Fitting an antibody Fv to ribosomal protein uS11

A surface that mixes exposed nonpolar side chains with polar groups and accessible backbone poses a double problem: a binder must cover the greasy parts while giving partners to the polar atoms it shields from water. The site here, on small ribosomal subunit protein uS11 from Acinetobacter baumannii, spread that mixture over strands, loops and helices. Nothing below was measured; structures and outcomes alike were computed.

Target sequence: MAKDTRTRKKVTRTVSEGVAHIHASFNNTIVTITDRQGNALAWATSGGQGFRGSRKSTPFAAQVAAEVAGKAALDYGLKNLDVLVKGPGPGRESAVRALGAVGYKINSITDVTPIPHNGCRPPKKRRV

Starting Fv: VH: QVQLQESGPGLVKPSQTLSLTCSFSGFSDDDDDISFGWIRQPSGKGLEWLAYILSNGSIQYNPSLKSRLTISKDTSKNQVSLKITSVTAADTAVYFCARLLTSGFDYWGQGTLVTVSS VL: DIQMTQSTSSLSASVGDRVTITCRASQRVGNYLAWYQQKPGKAVKLLIYYASRLQSGVPSRFSGSGSGTDYTLTISSLQQEDFATYFCQQSYRTPYTFGQGTKLEIK

Predicted structure:
């Protein structure tokens, strides 16, 4: 039975390691922060922050989405992120930088955008 | 114009599995904010969130239903489904599907009433 | 689980009044807070998301404010069509939870 322990923690469950999934399409940036099992802890999209039309697809809108998701995930005790980036959109770099600025240690950044040429080999992980 | 419509069995007997389907339309081909949730409301009572499925496939369930829930999405059919196993009278409610954005459900279906009765 | 409390279950007001409905969370919700309007026999309508952002198509007389655990929906000049039940809802932590609702009755 989990008990509410309010001495120094505000959350009944803590997760120190996580994965940030950044999907940067031409129309939107979606930032999802999960535990290592893939369970969503927090997420945000640039469209969900009130940006519309061409403003939704900007680096600034992506920065705001990553900031919102990142701040919400901090309360789980999350400190370290592996970052998976997918898609060609303009918000890729801004979202990753925003997560660092929130205070996470970025362990790695891996581009998981599908690569049609040599298609049989998965993308190589990058370490930060 | 985003539209959502729930369909369900109307009447289900106790211990059976309740199956619900939400048909959605009006999303553009470029829209990748296709995340959904299910919410229910017993007669004269408050709203209870049941589950969500995010556009990237991530799923969360309300733990109060003790893993009786299964949510799935079939984008080729423009459908989101929810199953609830081992139903009791406490599962009698209006069931809504809704599109989920970061901090709110911005479009809701009209709801479908499901009654669990012998 | 985060409890959402709307301390007022029913509120009476007249057309033209300024109305304030409050919502308190049992712990901070990081502005992941939405307000909904429900009328009998109608689909639920989103009014405010992320604590203070007005949903498209919602009249500007609706506004949201607050932070941390205390949040407020304000209707600056009540109209006949605003007779409804209003819910707050947090999406900061699963399970997502709703307030019990505040029924707004027009005198």
């Amino acid at each position: 039975m989990a008990k509410d322990t309010r001495t120094r923690k505000k959350v009944t469950r803590t997760v120190s390691e996580g994965v940030a999934h950044i999907h940067a399409s031409f129309n939107n940036t979606i930032v999802t922060i999960t535990d290592r099992q893939g369970n969503a802890l927090a997420w945000a999209t640039s469209g969900g922050q009130g940006f519309r039309g061409s403003r939704k697809s900007t680096p600034f809108a992506a920065q705001v989405a990553a900031e919102v998701a990142g701040k919400a995930a901090l309360d789980y005790g999350l400190k370290n992120l592996d970052v998976l980036v997918k898609g060609p959109g303009p918000g890729r770099e801004s979202a990753v930088r925003a997560l660092g600025a929130v205070g996470y240690k970025i362990n790695s950044i891996t581009d998981v955008t599908p690569i049609p040429h040599n298609g049989c080999r998965p993308p190589k992980k990058r370490r930060v | 114009q985003v539209q959502l419509q729930e369909s369900g069995p109307g009447l289900v007997k106790p211990s059976q599995t309740l199956s619900l389907t939400c048909s959605f339309s009006g999303f553009s081909d470029d829209d990748d904010d296709i995340s959904f949730g299910w919410i229910r409301q017993p007669s004269g009572k408050g709203l209870e969130w049941l589950a969500y499925i995010l556009s990237n496939g991530s799923i969360q369930y309300n733990p109060s239903l003790k893993s009786r829930l299964t949510i799935s999405k079939d984008t080729s059919k423009n459908q989101v489904s929810l199953k609830i196993t081992s139903v009791t009278a406490a599962d009698t409610a209006v069931y809504f599907c809704a599109r989920l954005l970061t901090s709110g459900f911005d479009y809701w279906g009209q709801g479908t009433l499901v009654t669990v009765s012998s | 689980d985060i409890q959402m409390t709307q301390s007022t279950s029913s509120l009476s007001a007249s057309v033209g009044d300024r109305v304030t409905i409050t919502c308190r969370a049992s712990q901070r919700v990081g502005n992941y807070l939405a307000w909904y309007q429900q009328k009998p026999g109608k689909a639920v309508k989103l009014l405010i998301y992320y604590a203070s952002r007005l949903q498209s198509g919602v009249p500007s007389r609706f506004s949201g404010s607050g932070s941390g655990t205390d949040y407020t929906l304000t209707i600056s000049s009540l109209q006949q069509e605003d007779f409804a039940t209003y819910f707050c809802q947090q999406s900061y932590r699963t399970p997502y939870t709703f307030g019990q609702g505040t029924k707004l009755e027009i005198k």

Residues are numbered sequentially along each chain, not by an antibody scheme. Binder residues are marked VH or VL.

In the starting model, VH L54 and VH L100 lay against target W43, while VH CDR-H1 reached target S25 and N28. VL covered much of the helical surface, including target V68, A72, D75 and Y76. Each design added one or more swaps to the working design, meaning the best found so far, initially the starting Fv.

Design 1. VH T102S removed a methyl group from a CDR-H3 threonine that had touched target A44 and hydrogen-bonded to the target T45 backbone. The calculation favored the swap, and it entered the working design. Serine lay against target W43 and A44, without the backbone bond. The smaller, unbranched side chain may have settled more easily against this strand.

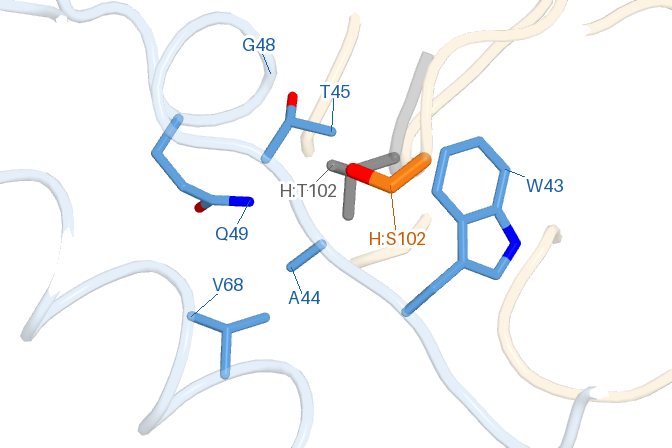
VH T102S near target W43, A44 and T45, with the old side chain gray, the new one orange and target residues blue. Each close-up shows one of several predicted models, with close polar atoms joined by dashes; only those that persist from model to model count as bonds in the text.

Design 2. VL R93K exchanged one positive residue for another in CDR-L3, where arginine had rested against target Y76. It was predicted to impair binding and was dropped. Lysine still touched target Y76, and VH CDR-H2 gained contacts, so the contacts did not explain the result. Arginine's flat guanidinium group possibly suited the aromatic ring better in this setting.

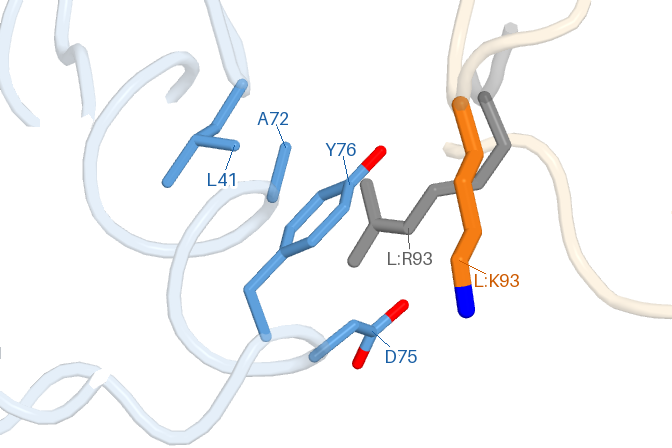
VL R93K beside target A72, D75 and Y76.

Design 3. VH L54T shortened a CDR-H2 side chain that had touched target W43, while VH S102N enlarged the serine beside target W43 and A44. The pair was strongly disfavored by the calculation and discarded. The binder could not be placed reliably, leaving no new contacts to interpret. Disturbing two neighbors of the tryptophan may have been costly, but their effects could not be separated.

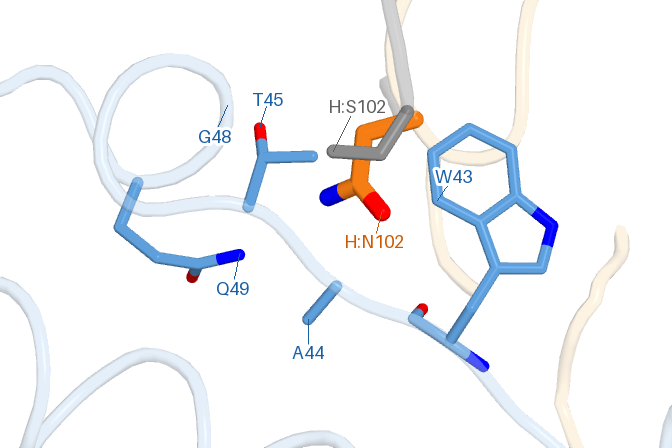
VH S102N with target W43, A44 and T45.

Design 4. VL R28H in CDR-L1 and VL R93A replaced two arginines, the first salt-bridged to target D75 and the second lying against target Y76. Predicted binding was impaired, so both arginines stayed. Histidine hydrogen-bonded to target D75 and reached target R8 and K10, while alanine touched K10 instead of Y76. VH Q60 also lost its bond to the target A40 backbone. Histidine is mostly neutral, and the new contacts near the target's N-terminus apparently did not repay the lost charge pair and other interactions.

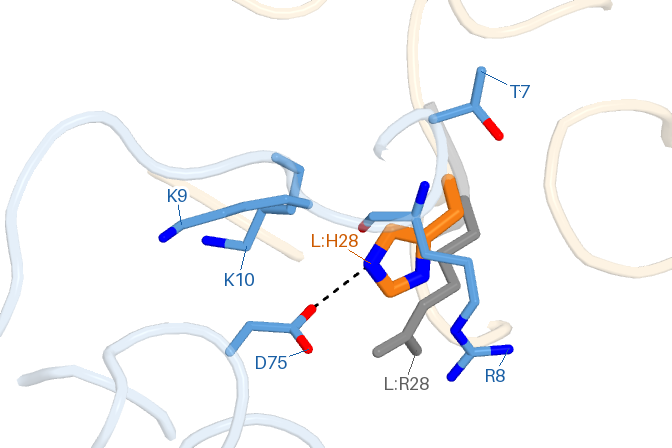
VL R28H among target R8, K10 and D75.

Design 5. VL V29I, VL R53K and VL R93K came together. The valine had no steady target contact, VL R53 in CDR-L2 had bonded to the target Q49 backbone, and VL R93 had touched target Y76. The calculation disfavored the set, and none was kept. Isoleucine made no lasting contact either, VL K53 only grazed target Q49 and G50, and VL K93 stayed against target Y76. Since VL R93K had been disfavored alone, it may have contributed here.

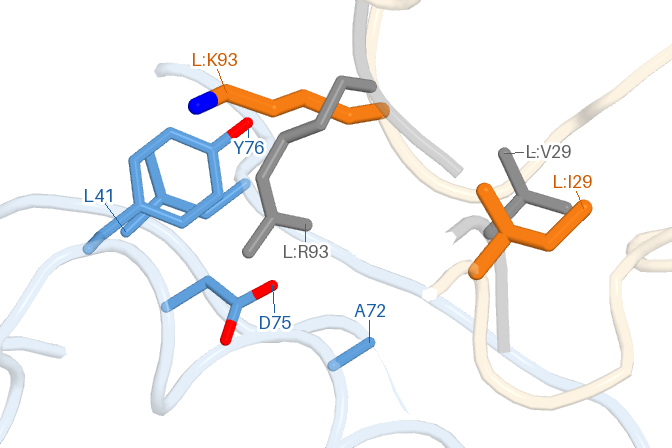
VL R93K and VL V29I with target A72, D75 and Y76.

Design 6. VH Q60Y in CDR-H2 was combined with VL N31L and VL R93K. The glutamine had hydrogen-bonded to the target A40 backbone, the asparagine had no regular partner on the target, and the arginine had touched target Y76. These swaps were predicted to impair binding severely and were abandoned. No dependable bound arrangement emerged. A rigid tyrosine ring may have been unable to reproduce glutamine's bond, though three simultaneous changes left the cause open.

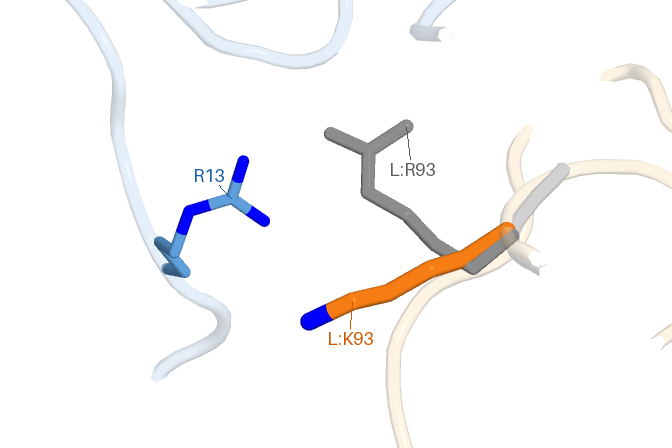
VL R93K and target R13, with the old binder laid onto the new pose.

Design 7. VL Y32Q was paired with VL R53K. The CDR-L1 tyrosine had bonded to the target W43 backbone and covered target V68 and A72, and the arginine had bonded to the target Q49 backbone. Together they were predicted to improve binding, and both joined the working design. Glutamine retained only the contact with target V68, while lysine preserved the backbone bond. Meanwhile VH L101 met target G48, and VH S102 bonded to target Q49 and the T45 backbone. Removing the bulky ring may have let CDR-H3 seat more closely, although neither swap was tested alone.

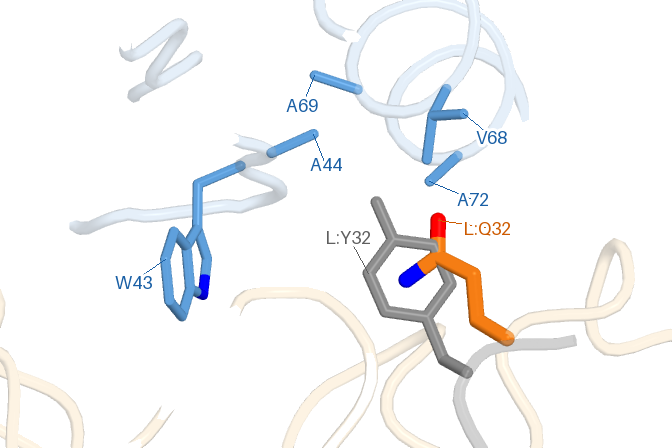
VL Y32Q beside target W43, V68 and A72.

Design 8. VH I34L and VL T94N altered residues without persistent target contacts, and VL R93K altered the neighbor of target Y76. The combination was slightly disfavored by the calculation, leaving the working design unchanged. Asparagine added hydrogen bonds involving target A40 and Y76, lysine still touched Y76, and leucine found no steady partner. New hydrogen bonds must pay for displaced water, so these may have offered little net gain.

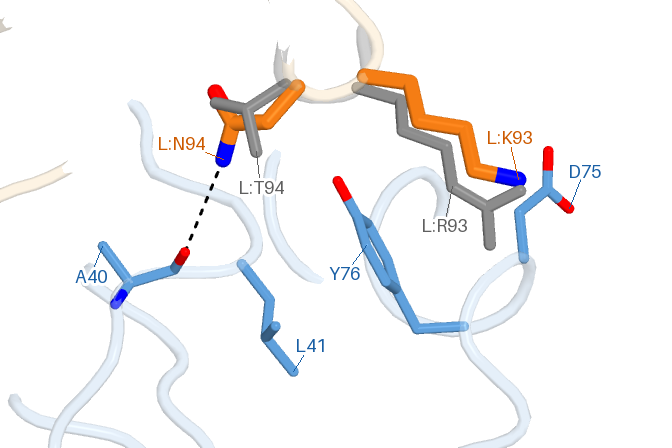
VL R93K and VL T94N near target A40, D75 and Y76.

Design 9. VH Q60F put a phenyl ring in place of the amide that had bonded to the target A40 backbone. The calculation strongly disfavored it, and glutamine was retained. Phenylalanine touched target A40, but its side chain could not hydrogen-bond. The binder shifted, gaining CDR-H1 contacts while losing CDR-H3 contacts with target G48 and the salt bridge from VL R28 to target D75. This single swap suggested that the glutamine helped position the whole Fv.

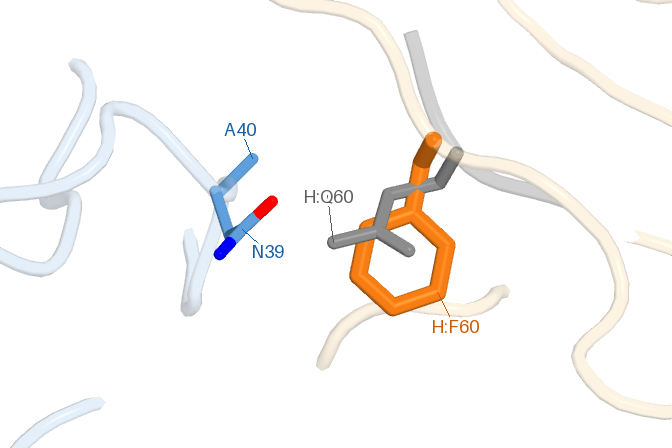
VH Q60F next to target N39 and A40.

Design 10. VH D33L, VH L101Q and VL R93K changed three loops. The CDR-H1 aspartate had only brushed target N28 and I30, the leucine had touched target G48, and the arginine had lain against target Y76. Binding was predicted to improve greatly, and all three were carried forward. VH L33 nestled among target H23, S25, N28 and I30, VH Q101 skimmed target W43 and T45, and VL K93 formed a salt bridge with target D75. Framework residue VL Y49 gained contacts with target G48 and R52, though some hydrogen bonds elsewhere disappeared. Leucine probably covered its partly nonpolar patch without the cost of burying a charge, but the gain belonged to the swaps as a set.

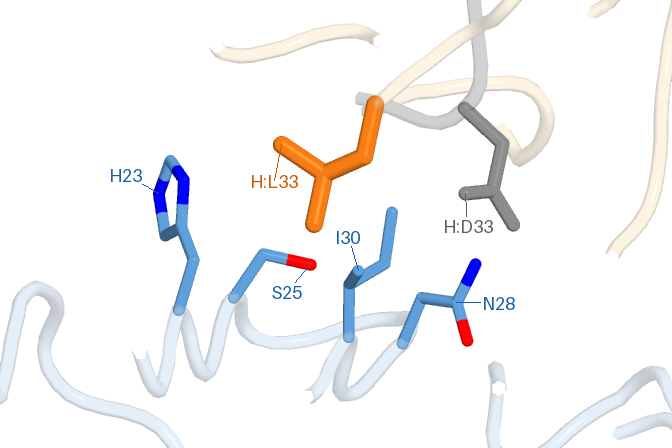
VH D33L with target H23, S25, N28 and I30, the old binder laid onto the new pose.

Design 11. VH L33D restored aspartate where leucine had contacted target H23, S25, N28 and I30, and VL A51T changed a CDR-L2 residue with no stable target contact. This pair was predicted to impair binding greatly and was not kept. Aspartate touched only target I30, while threonine remained unengaged. That pointed to the lost leucine as the likelier cause, without excluding an indirect effect of the VL swap.

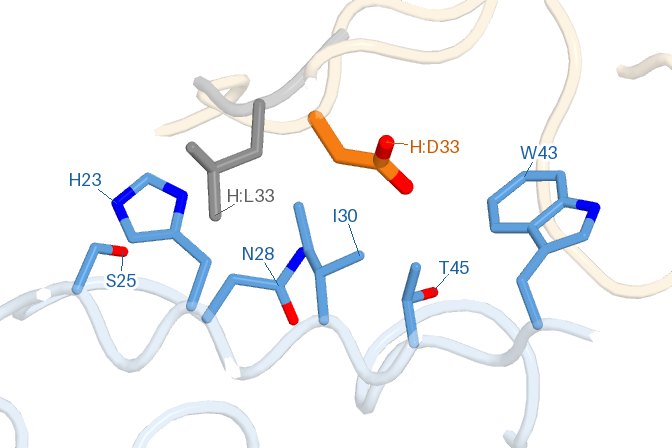
VH L33D with target H23, S25, N28 and I30.

Design 12. VH Q60S accompanied two reversions, VH S102T and VL K93R. Glutamine had bonded to the target A40 backbone, serine had touched target W43 and A44 and bonded to T45, and lysine had paired with target D75. The calculation disfavored the trio, so the working design stood. VH S60 hardly reached target A40, and VH T102 kept the bonds to target T45 but lost contact with W43. VL R93 kept the salt bridge and added contacts with target V11 and Y76. Serine was probably too short to replace glutamine, and the threonine may have added to the cost, consistent with design 1.

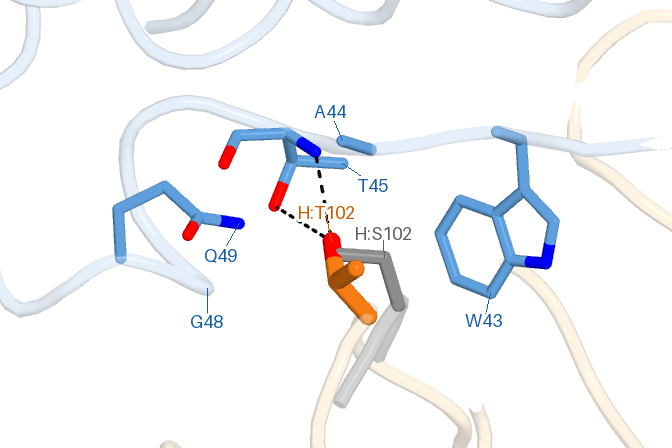
VH S102T near target W43, A44 and T45.

Design 13. VH D32N neutralized a CDR-H1 residue that had hydrogen-bonded to target S25, and VH Q60Y replaced the glutamine bonded to target A40. A large impairment of binding was predicted, and neither swap survived. The modelled placement was too uncertain to assign contacts. The result resembled those of the other aromatic swaps at VH position 60, so it revealed little about VH D32N itself.

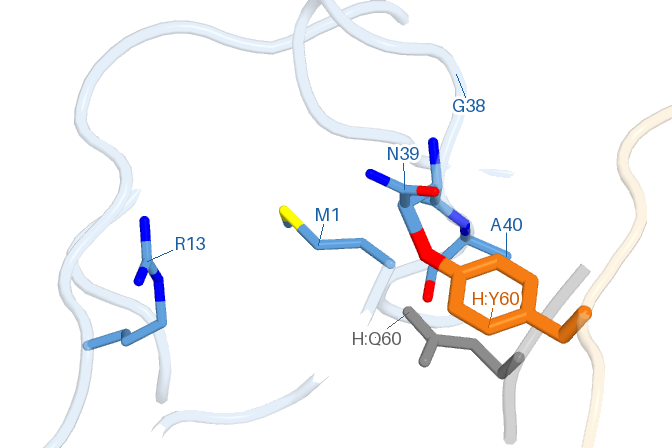
VH Q60Y with target R13, G38, N39 and A40.

Design 14. VH L33D and VH Q101L were joined by VL N31S. The leucine had covered target H23, S25, N28 and I30, the glutamine had lightly touched target W43 and T45, and the asparagine had no steady contact. Strongly disfavored by the calculation, these swaps were set aside. Aspartate merely brushed target N28 and T45, VH L101 grazed target W43, and serine found no partner. The salt bridge from VL R28 to target D75 also vanished. As in design 11, losing the CDR-H1 leucine was a plausible cause.

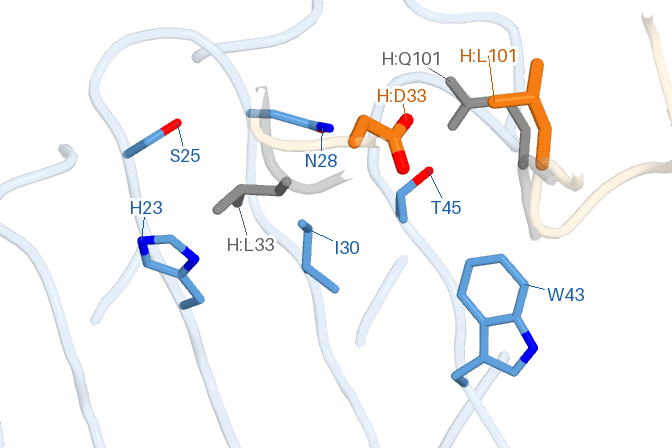
VH L33D and VH Q101L with target N28, I30, W43 and T45.

Design 10 was the best overall and was predicted to improve binding greatly over the start. It carried VH D33L, L101Q and T102S, together with VL Y32Q, R53K and R93K.

Final Fv: VH: QVQLQESGPGLVKPSQTLSLTCSFSGFSDDDDLISFGWIRQPSGKGLEWLAYILSNGSIQYNPSLKSRLTISKDTSKNQVSLKITSVTAADTAVYFCARLQSSGFDYWGQGTLVTVSS VL: DIQMTQSTSSLSASVGDRVTITCRASQRVGNQLAWYQQKPGKAVKLLIYYASKLQSGVPSRFSGSGSGTDYTLTISSLQQEDFATYFCQQSYKTPYTFGQGTKLEIK

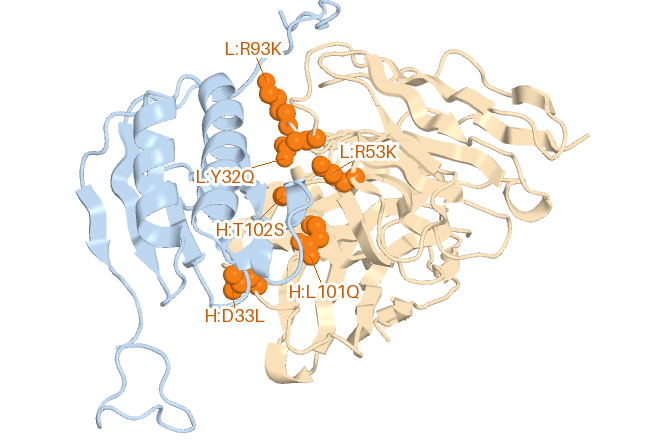
The whole final complex, with the target pale blue, the binder pale orange and side chains that differ from the start as orange spheres.

For this target, the predictions favored nonpolar cover on the strands, surrounded by well-placed polar groups. VH L54 and VH L100 covered target W43, and leucine at VH position 33 suited the patch around target H23 and I30. Glutamine at VH position 60 supplied the reach and amide to bond with the target A40 backbone, while a small serine at VH position 102 fitted beside target W43, A44 and T45. On the helical side, positive VL R28 and VL K93 joined VL Y92 around target D75, and VL Y49, Y50 and K53 lined the stretch from target G48 to R52.

The predictions argued against aromatic residues at VH position 60 and threonine at VH position 102. Less directly, through combined swaps, they argued against serine at VH position 60, aspartate at VH position 33 and removing the positive charges near target D75. Glutamine at VL position 32 was favored as part of a pair, and lysine at VL position 93 only alongside VH D33L and L101Q, so the calculation supported these choices only in their context.